# Minibinder design against RlpA

The target was the probable endolytic peptidoglycan transglycosylase RlpA from a Saprospiraceae bacterium.

Target sequence: MAIRKTYWIFCIVALTTCALAIESTHYGLASYYADSFQGKKTASGVPYDSAALTAAHREFPFGTKVRVTNTVNEKEVLVTINDRGPFNKKRIIDLSKKAAKELAMINEGVVKVQVEVLAD

Starting binder: QRPVYDVPPEELARSALRHLIQEREFQGKGPASEAELVRAYVAFLRENGIPPENIPEYIPVFARVLQ

The two are predicted to dock like this:
């Protein structure tokens, strides 16, 4: 009886984790910061650094780590959210220049991505 | 939490300025004047559901961010 309840709790945690991963998986367009923003304060107050692996998102808490995948070439990058935006309904994330380089998206400018929130 | 317009005014101003400049550069336009950016910010606030009567409170904060 106690072992069955333990299994249910474990299954609930496992299902919740899977559901959080599914709800935390987002598709949309990504772009990247213009060079003119180098050193300007982000919404978090941290200066934008084009050489850091960071990104902007409308709602993810600052410090959230996400995996961004370019859906065309399947390249991935891990970034930390430290800014707000983009405020375009089709774009879901703006990447630092370094992150955009890792996705091989500089010449294209805007690419389709998958964004997956990384839990502990 | 509500849409973007529920963020603190300085956070909104900084991120909106980035958005407005990036959209302009994406369109191939040159640098915007401060007046152009203020007008674009007002339009941005209206498009994102900020009531017109509340907009004046956002402008001094945006002007500071432009500095």
């Amino acid at each position: 009886m106690a072992i069955r309840k333990t299994y249910w709790i474990f299954c609930i945690v496992a299902l919740t984790t899977c559901a959080l991963a599914i709800e935390s998986t987002h598709y949309g367009l990504a772009s990247y910061y213009a060079d003119s923003f180098q050193g300007k304060k982000t919404a978090s107050g941290v200066p934008y650094d084009s050489a850091a692996l960071t990104a902007a998102h409308r709602e993810f808490p600052f410090g959230t780590k996400v995996r961004v995948t370019n859906t065309v070439n399947e390249k991935e990058v891990l970034v930390t959210i430290n800014d707000r935006g983009p405020f375009n309904k089709k774009r879901i994330i703006d990447l630092s220049k370094k992150a955009a380089k890792e996705l091989a998206m500089i010449n294209e400018g805007v690419v389709k991505v998958q964004v997956e929130v990384l839990a502990d | 939490q509500r849409p973007v317009y529920d963020v603190p005014p300085e956070e909104l101003a900084r991120s909106a300025l980035r958005h407005l400049i990036q959209e302009r550069e994406f369109q191939g336009k040159g640098p915007a004047s401060e007046a152009e950016l203020v007008r674009a910010y007002v339009a941005f606030l209206r498009e994102n559901g900020i009531p017109p009567e509340n907009i004046p409170e956002y402008i001094p904060v945006f002007a500071r961010v432009l500095q």

All structures and binding changes described here were predicted by computation, not measured.

## E11->M

Incorporating E11->M was predicted to leave affinity about the same. The mutation replaced an acid in the binder's first helix with a flexible hydrophobic side chain. Neither version could be placed reliably on the target, so the comparison revealed little about this position. The starting design remained the incumbent.

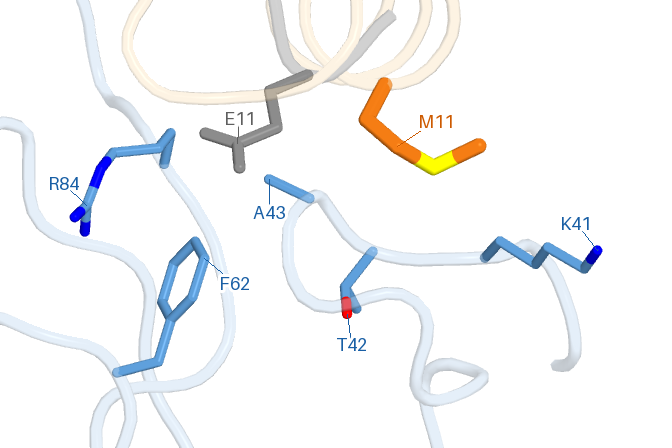
E11->M near target A43, F62 and R84, with the old side chain in gray, the new one in orange and target residues in blue. Only one of the repeated predictions is pictured each time, with dashes for its possible hydrogen bonds; a bond that most other predictions lack is treated as absent in the text.

## V4->I/V7->I

What V4->I/V7->I did was boost predicted binding. The binder now adopted a credible pose, with both isoleucines of its N-terminal loop against target F87, and I7 also against target R84. The extra carbon on each probably helped cover the aromatic ring, though their separate contributions were unknown. This candidate became the incumbent.

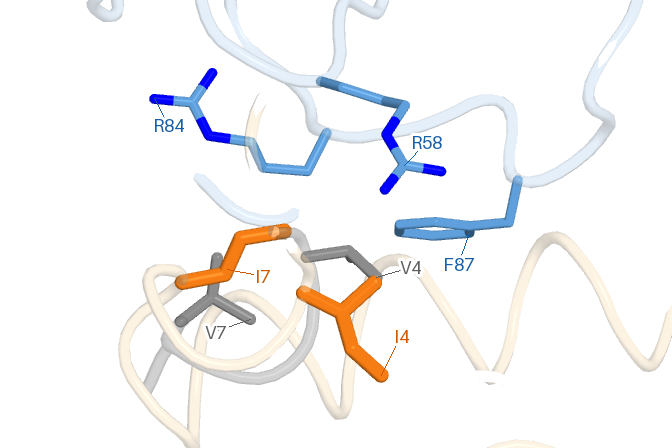
V4->I and V7->I with target R58, R84 and F87.

## I4->L/R18->A/E23->D

The binder with I4->L/R18->A/E23->D was expected to bind far less avidly than the incumbent, and its pose became uncertain. In the incumbent's first helix, R18 lay against target Y33, F37 and D94, formed salt bridges with D83 and D94, and hydrogen-bonded to the backbone of R84. Alanine could supply none of that polar chemistry, making it the leading suspect. However, the candidate also reshaped binder I4 beside target F87 and shortened binder E23, which had paired with target R91. It was discarded.

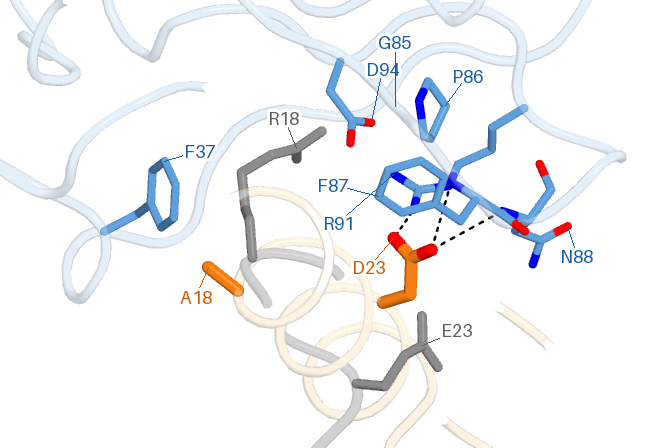
R18->A and E23->D with target residues including F37, F87, R91 and D94.

## I7->E/F44->M

Incorporating I7->E/F44->M reduced predicted affinity and left no dependable pose. Binder I7 had touched target R84 and F87, while F44, in the binder's second helix, also met F87. Glutamate might have paired with the arginine, but it brought charge to a hydrophobic contact just as methionine removed an aromatic partner. Either could have weakened the cluster around F87, and neither was kept.

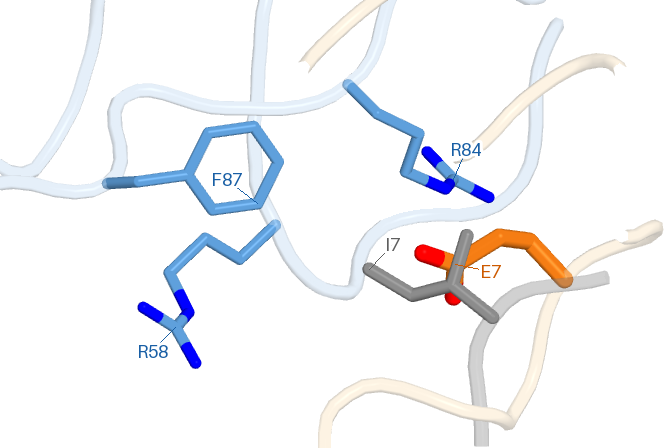
I7->E, laid onto the earlier design's pose, with target R58, R84 and F87.

## S15->T/Q22->W/E25->H

What S15->T/Q22->W/E25->H did was cut predicted binding sharply. Along the incumbent's first helix, S15 sat against target R84 and F87, Q22 hydrogen-bonded to the backbone of target A34, and E25 to target S36. The candidate could not be positioned with confidence. Crowding by threonine or tryptophan and disrupted hydrogen bonds were all plausible causes, and the incumbent stayed.

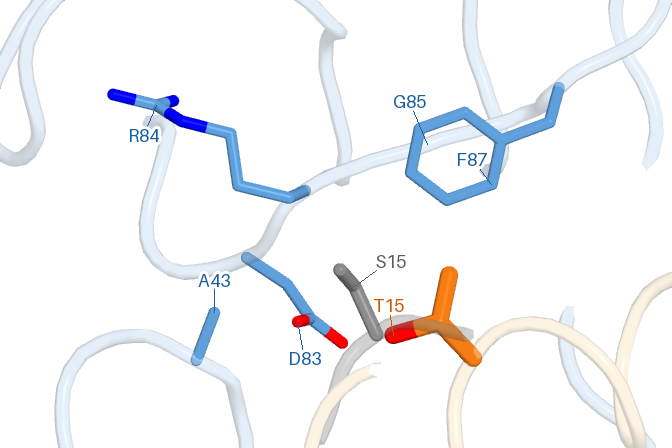
S15->T with target A43, D83, R84, G85 and F87.

## E11->G/F44->L

The binder with E11->G/F44->L was expected to bind less avidly than the incumbent. Binder E11 had rested against target A43 and F62 and formed a salt bridge with R84, whereas glycine only grazed A43. Binder L44 still reached target F87.

Elsewhere, binder D6 paired with target R84, I7 reached target F62, and S15 hydrogen-bonded to target D83, while binder R2 and R14 lost contacts with target R58 and T42, respectively. The gains apparently did not make up for the losses, which may have included helix stability. The candidate was dropped.

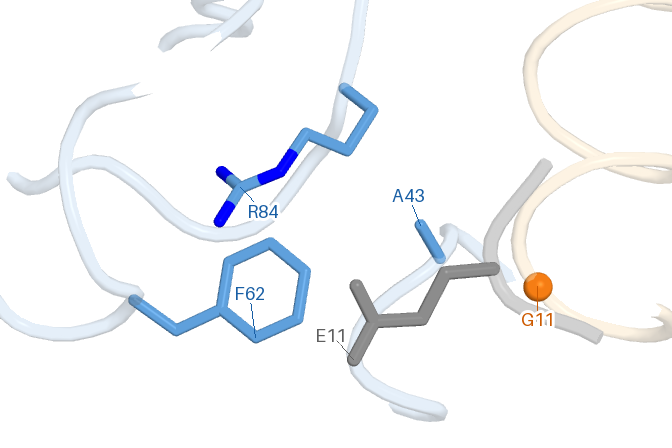
E11->G with target A43, F62 and R84.

## A16->L/E25->S

Incorporating A16->L/E25->S lowered predicted affinity and left the binding mode unresolved. Binder A16 had only brushed target F87, and leucine may have been too large for that spot. Serine at binder position 25 was probably too short to preserve the hydrogen bond to target S36. The two effects could not be separated, and the incumbent was retained.

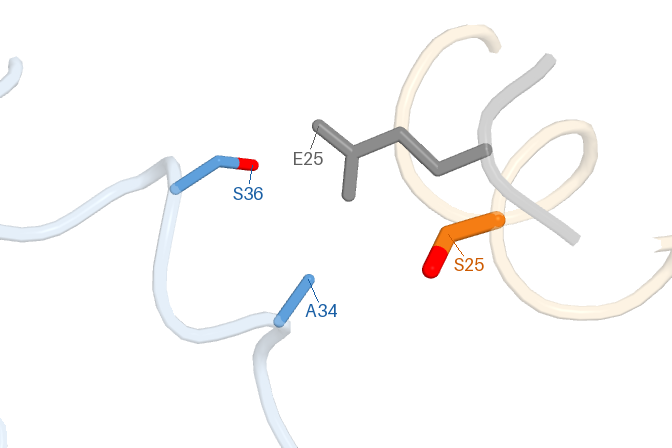
E25->S with target A34 and S36.

## S15->A

What S15->A did, on its own, was improve predicted binding. Alanine touched the same target residues as serine, R84 and F87, so no new partner accounted for the gain. Removing a hydroxyl from a close, partly nonpolar contact may have reduced the cost of burying it, and alanine also favors helix formation. This candidate became the incumbent.

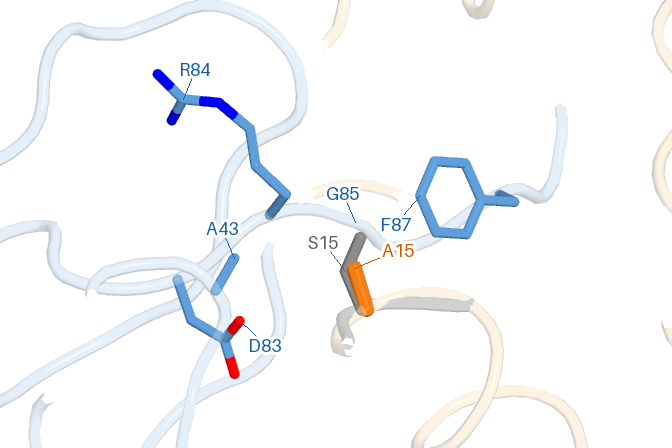
S15->A with target A43, D83, R84, G85 and F87.

## E11->A/L12->I

The binder with E11->A/L12->I was expected to bind much less avidly than the incumbent. Alanine at binder position 11 kept target A43 but no longer reached F62. Isoleucine at position 12 failed to hold leucine's contact with target F87, and binder Q22 came away from target A34. Lost reach at both mutated positions was a reasonable explanation, since isoleucine carries its bulk closer to the backbone than leucine. Both mutations were rejected.

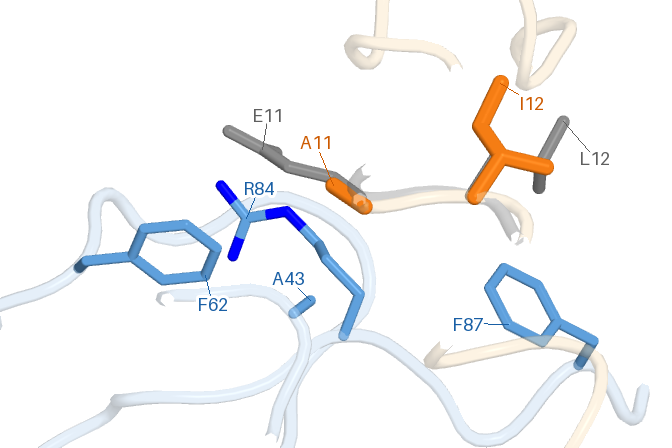
E11->A and L12->I with target A43, F62, R84 and F87.

## R2->Y/R14->D/R18->A

Incorporating R2->Y/R14->D/R18->A greatly reduced predicted affinity, and no reliable pose survived. Binder R2 had contacted target E59, partly through a backbone hydrogen bond. Binder R14 had lain along target K41, T42 and A43, despite sharing a positive charge with K41. Aspartate offered the complementary charge but much less length. Any benefit could have been hidden by the loss of binder R18 and its salt bridges to target D83 and D94. The incumbent was unchanged.

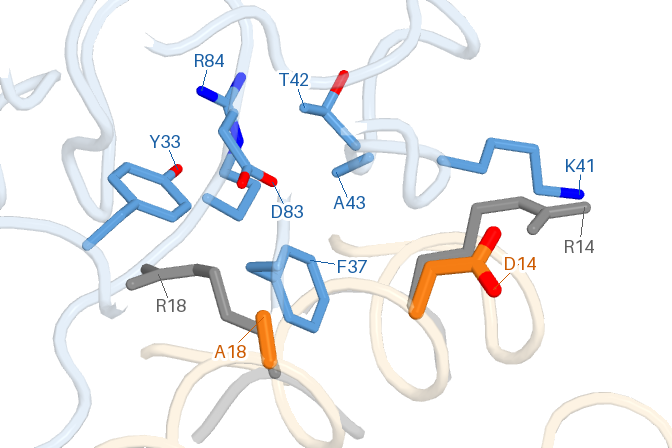
R14->D and R18->A with target residues including Y33, F37, K41, T42, A43 and D83.

## E11->F

What E11->F did was weaken predicted binding severely. Phenylalanine touched target A43 and F62 just as glutamate had, and the only contact lost was the more distant one between binder Q22 and target A34. The contacts therefore did not explain the size of the drop. An acid may have been useful near target R84, although that salt bridge was absent from this incumbent's model. E11 was kept.

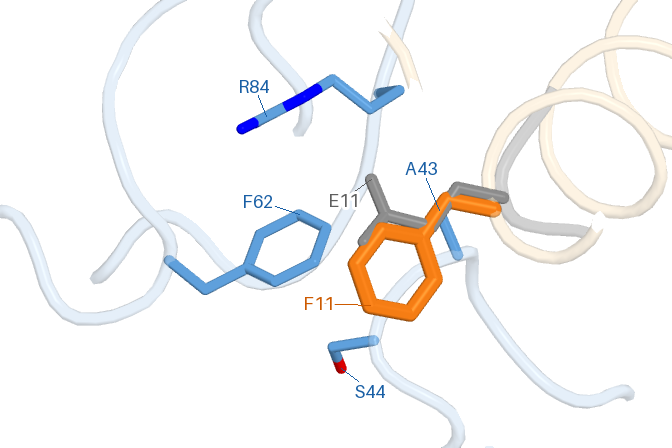
E11->F with target A43, S44, F62 and R84.

## R18->P

The binder with R18->P was expected to bind far less avidly than the incumbent, and it had no trustworthy placement. The mutation removed the side chain that joined target Y33 and F37 to the acids D83 and D94. Proline also disrupts helices, so backbone damage may have contributed. Still, the result agreed with both candidates containing R18->A and suggested that arginine anchored the interface. R18 stayed.

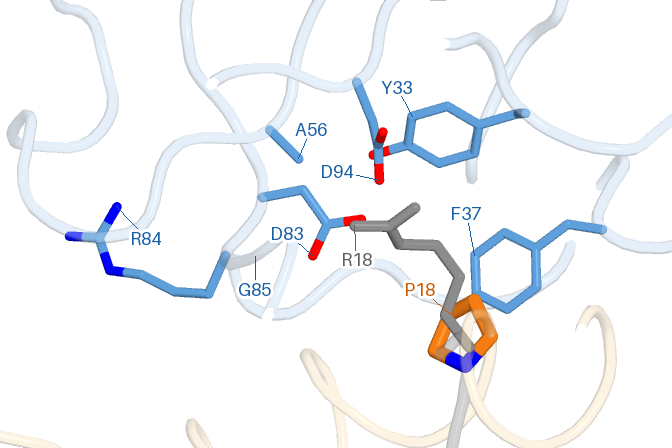
R18->P, laid onto the earlier design's pose, with target residues including Y33, F37, D83, R84 and D94.

## E10->R/I50->M

Incorporating E10->R/I50->M raised predicted affinity. Neither binder position 10, in the first helix, nor position 50, in a loop, touched the target consistently before or after. Direct contacts offered no explanation, although altered surface charge or internal packing might have mattered. Both mutations were carried forward in the new incumbent.

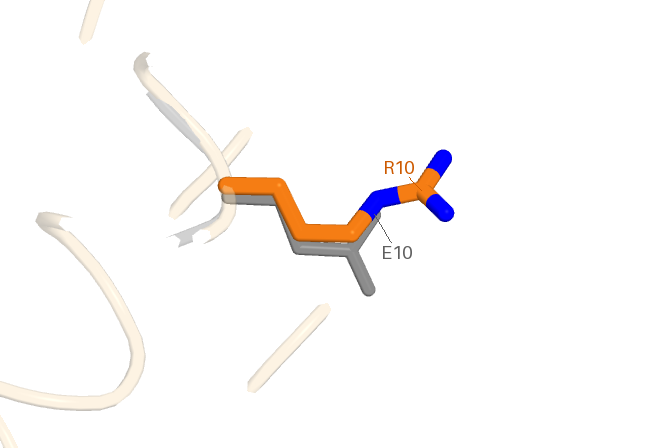
E10->R, with no target residue close enough to be drawn.

## I4->V/E11->D/I55->M

What I4->V/E11->D/I55->M did was reduce predicted binding by a large margin. Binder V4 still met target F87, but binder I7 lost its hold on that ring. Aspartate at position 11 kept the negative charge and the contact with target F62, yet lost A43. Position 55, in the binder's third helix, made no lasting target contact with either side chain. The two shortened residues seemed the likelier causes, suggesting that length mattered as well as chemical class. The candidate was set aside.

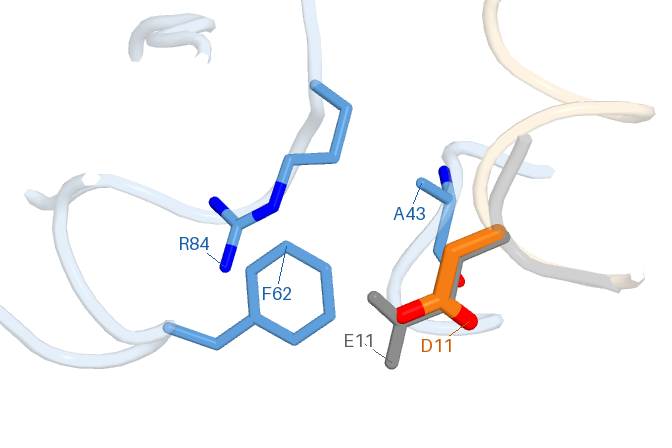
E11->D with target A43, F62 and R84.

## R2->S/A16->G/I21->L

The binder with R2->S/A16->G/I21->L was expected to bind more avidly than the incumbent. Binder S2 preserved the backbone hydrogen bonds to target R58 and E59 and added a side-chain hydrogen bond to E59. In the first helix, G16 skimmed target F87 as alanine had, while L21 gave up a marginal contact with target S36. Binder R14 also gained a hydrogen bond to the backbone of target A43. The new hydrogen bonds could explain the gain, but no single mutation could be credited. This candidate became the incumbent.

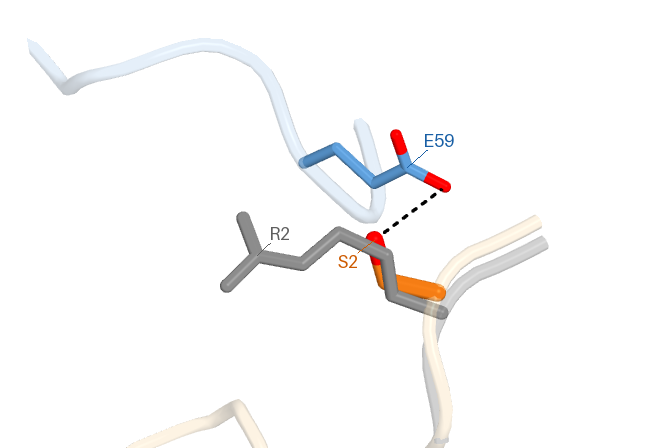
R2->S with target E59.

## Q22->I

Incorporating Q22->I decreased predicted affinity. Binder Q22 had only lightly touched target Y33 and A34 in this incumbent, and isoleucine made no persistent contact. Glutamine had hydrogen-bonded to the A34 backbone in an earlier model, so a flexible polar side chain may have suited this edge better than a branched hydrophobic one. The mutation was not kept.

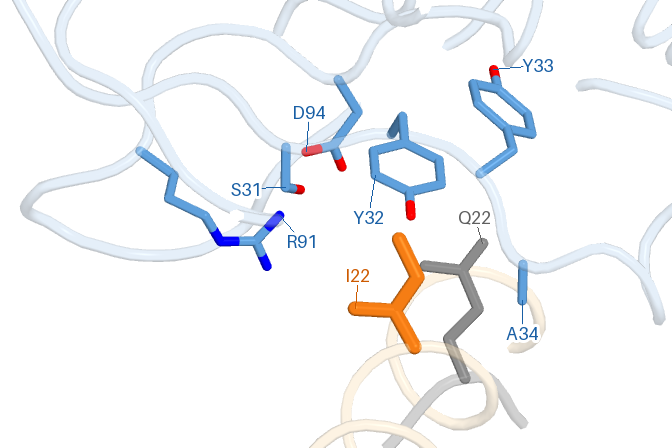
Q22->I with target residues including Y32, Y33, A34, R91 and D94.

## The resulting design

The best design carried R2->S/V4->I/V7->I/E10->R/S15->A/A16->G/I21->L/I50->M. Its predicted binding was far better than that of the starting design, and its interface was modelled with confidence.

Final binder: QSPIYDIPPRELARAGLRHLLQEREFQGKGPASEAELVRAYVAFLRENGMPPENIPEYIPVFARVLQ

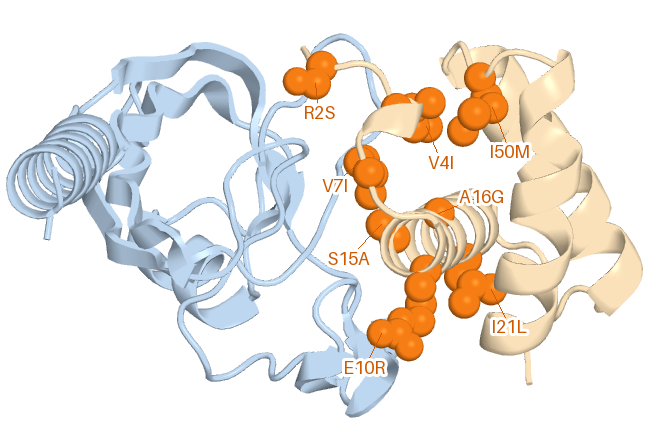
The final complex, with the target in pale blue, the binder in pale orange and side chains that differ from the start as orange spheres.

## What the predictions favored against RlpA

The predictions favored a largely hydrophobic cradle for target F87, formed by binder I4, I7, L12, A15, H19 and F44. Isoleucines at 4 and 7 helped as a pair, and small, nonpolar alanine at 15 was the only gain traced to a single mutation.

They also favored two charged residues on the first helix. Binder R18 bridged target D83 and D94 beside Y33 and F37. Binder E11 spanned target A43 and F62 and, in the final model, paired with R84. Once a pose was established, every candidate replacing either residue fared worse.

At the edges, the preferred side chains were polar: binder Q1 and S2 at target R58 and E59, R14 along target K41 to A43, Q22 near target A34, and E25 at target S36.

The clearest changes to avoid were proline at binder position 18, phenylalanine at 11 and isoleucine at 22. Shortening E11 or E25, adding charge at 7, altering L12 or F44, and adding bulk at 15 or 16 also looked unfavorable, though each was tested only alongside other mutations.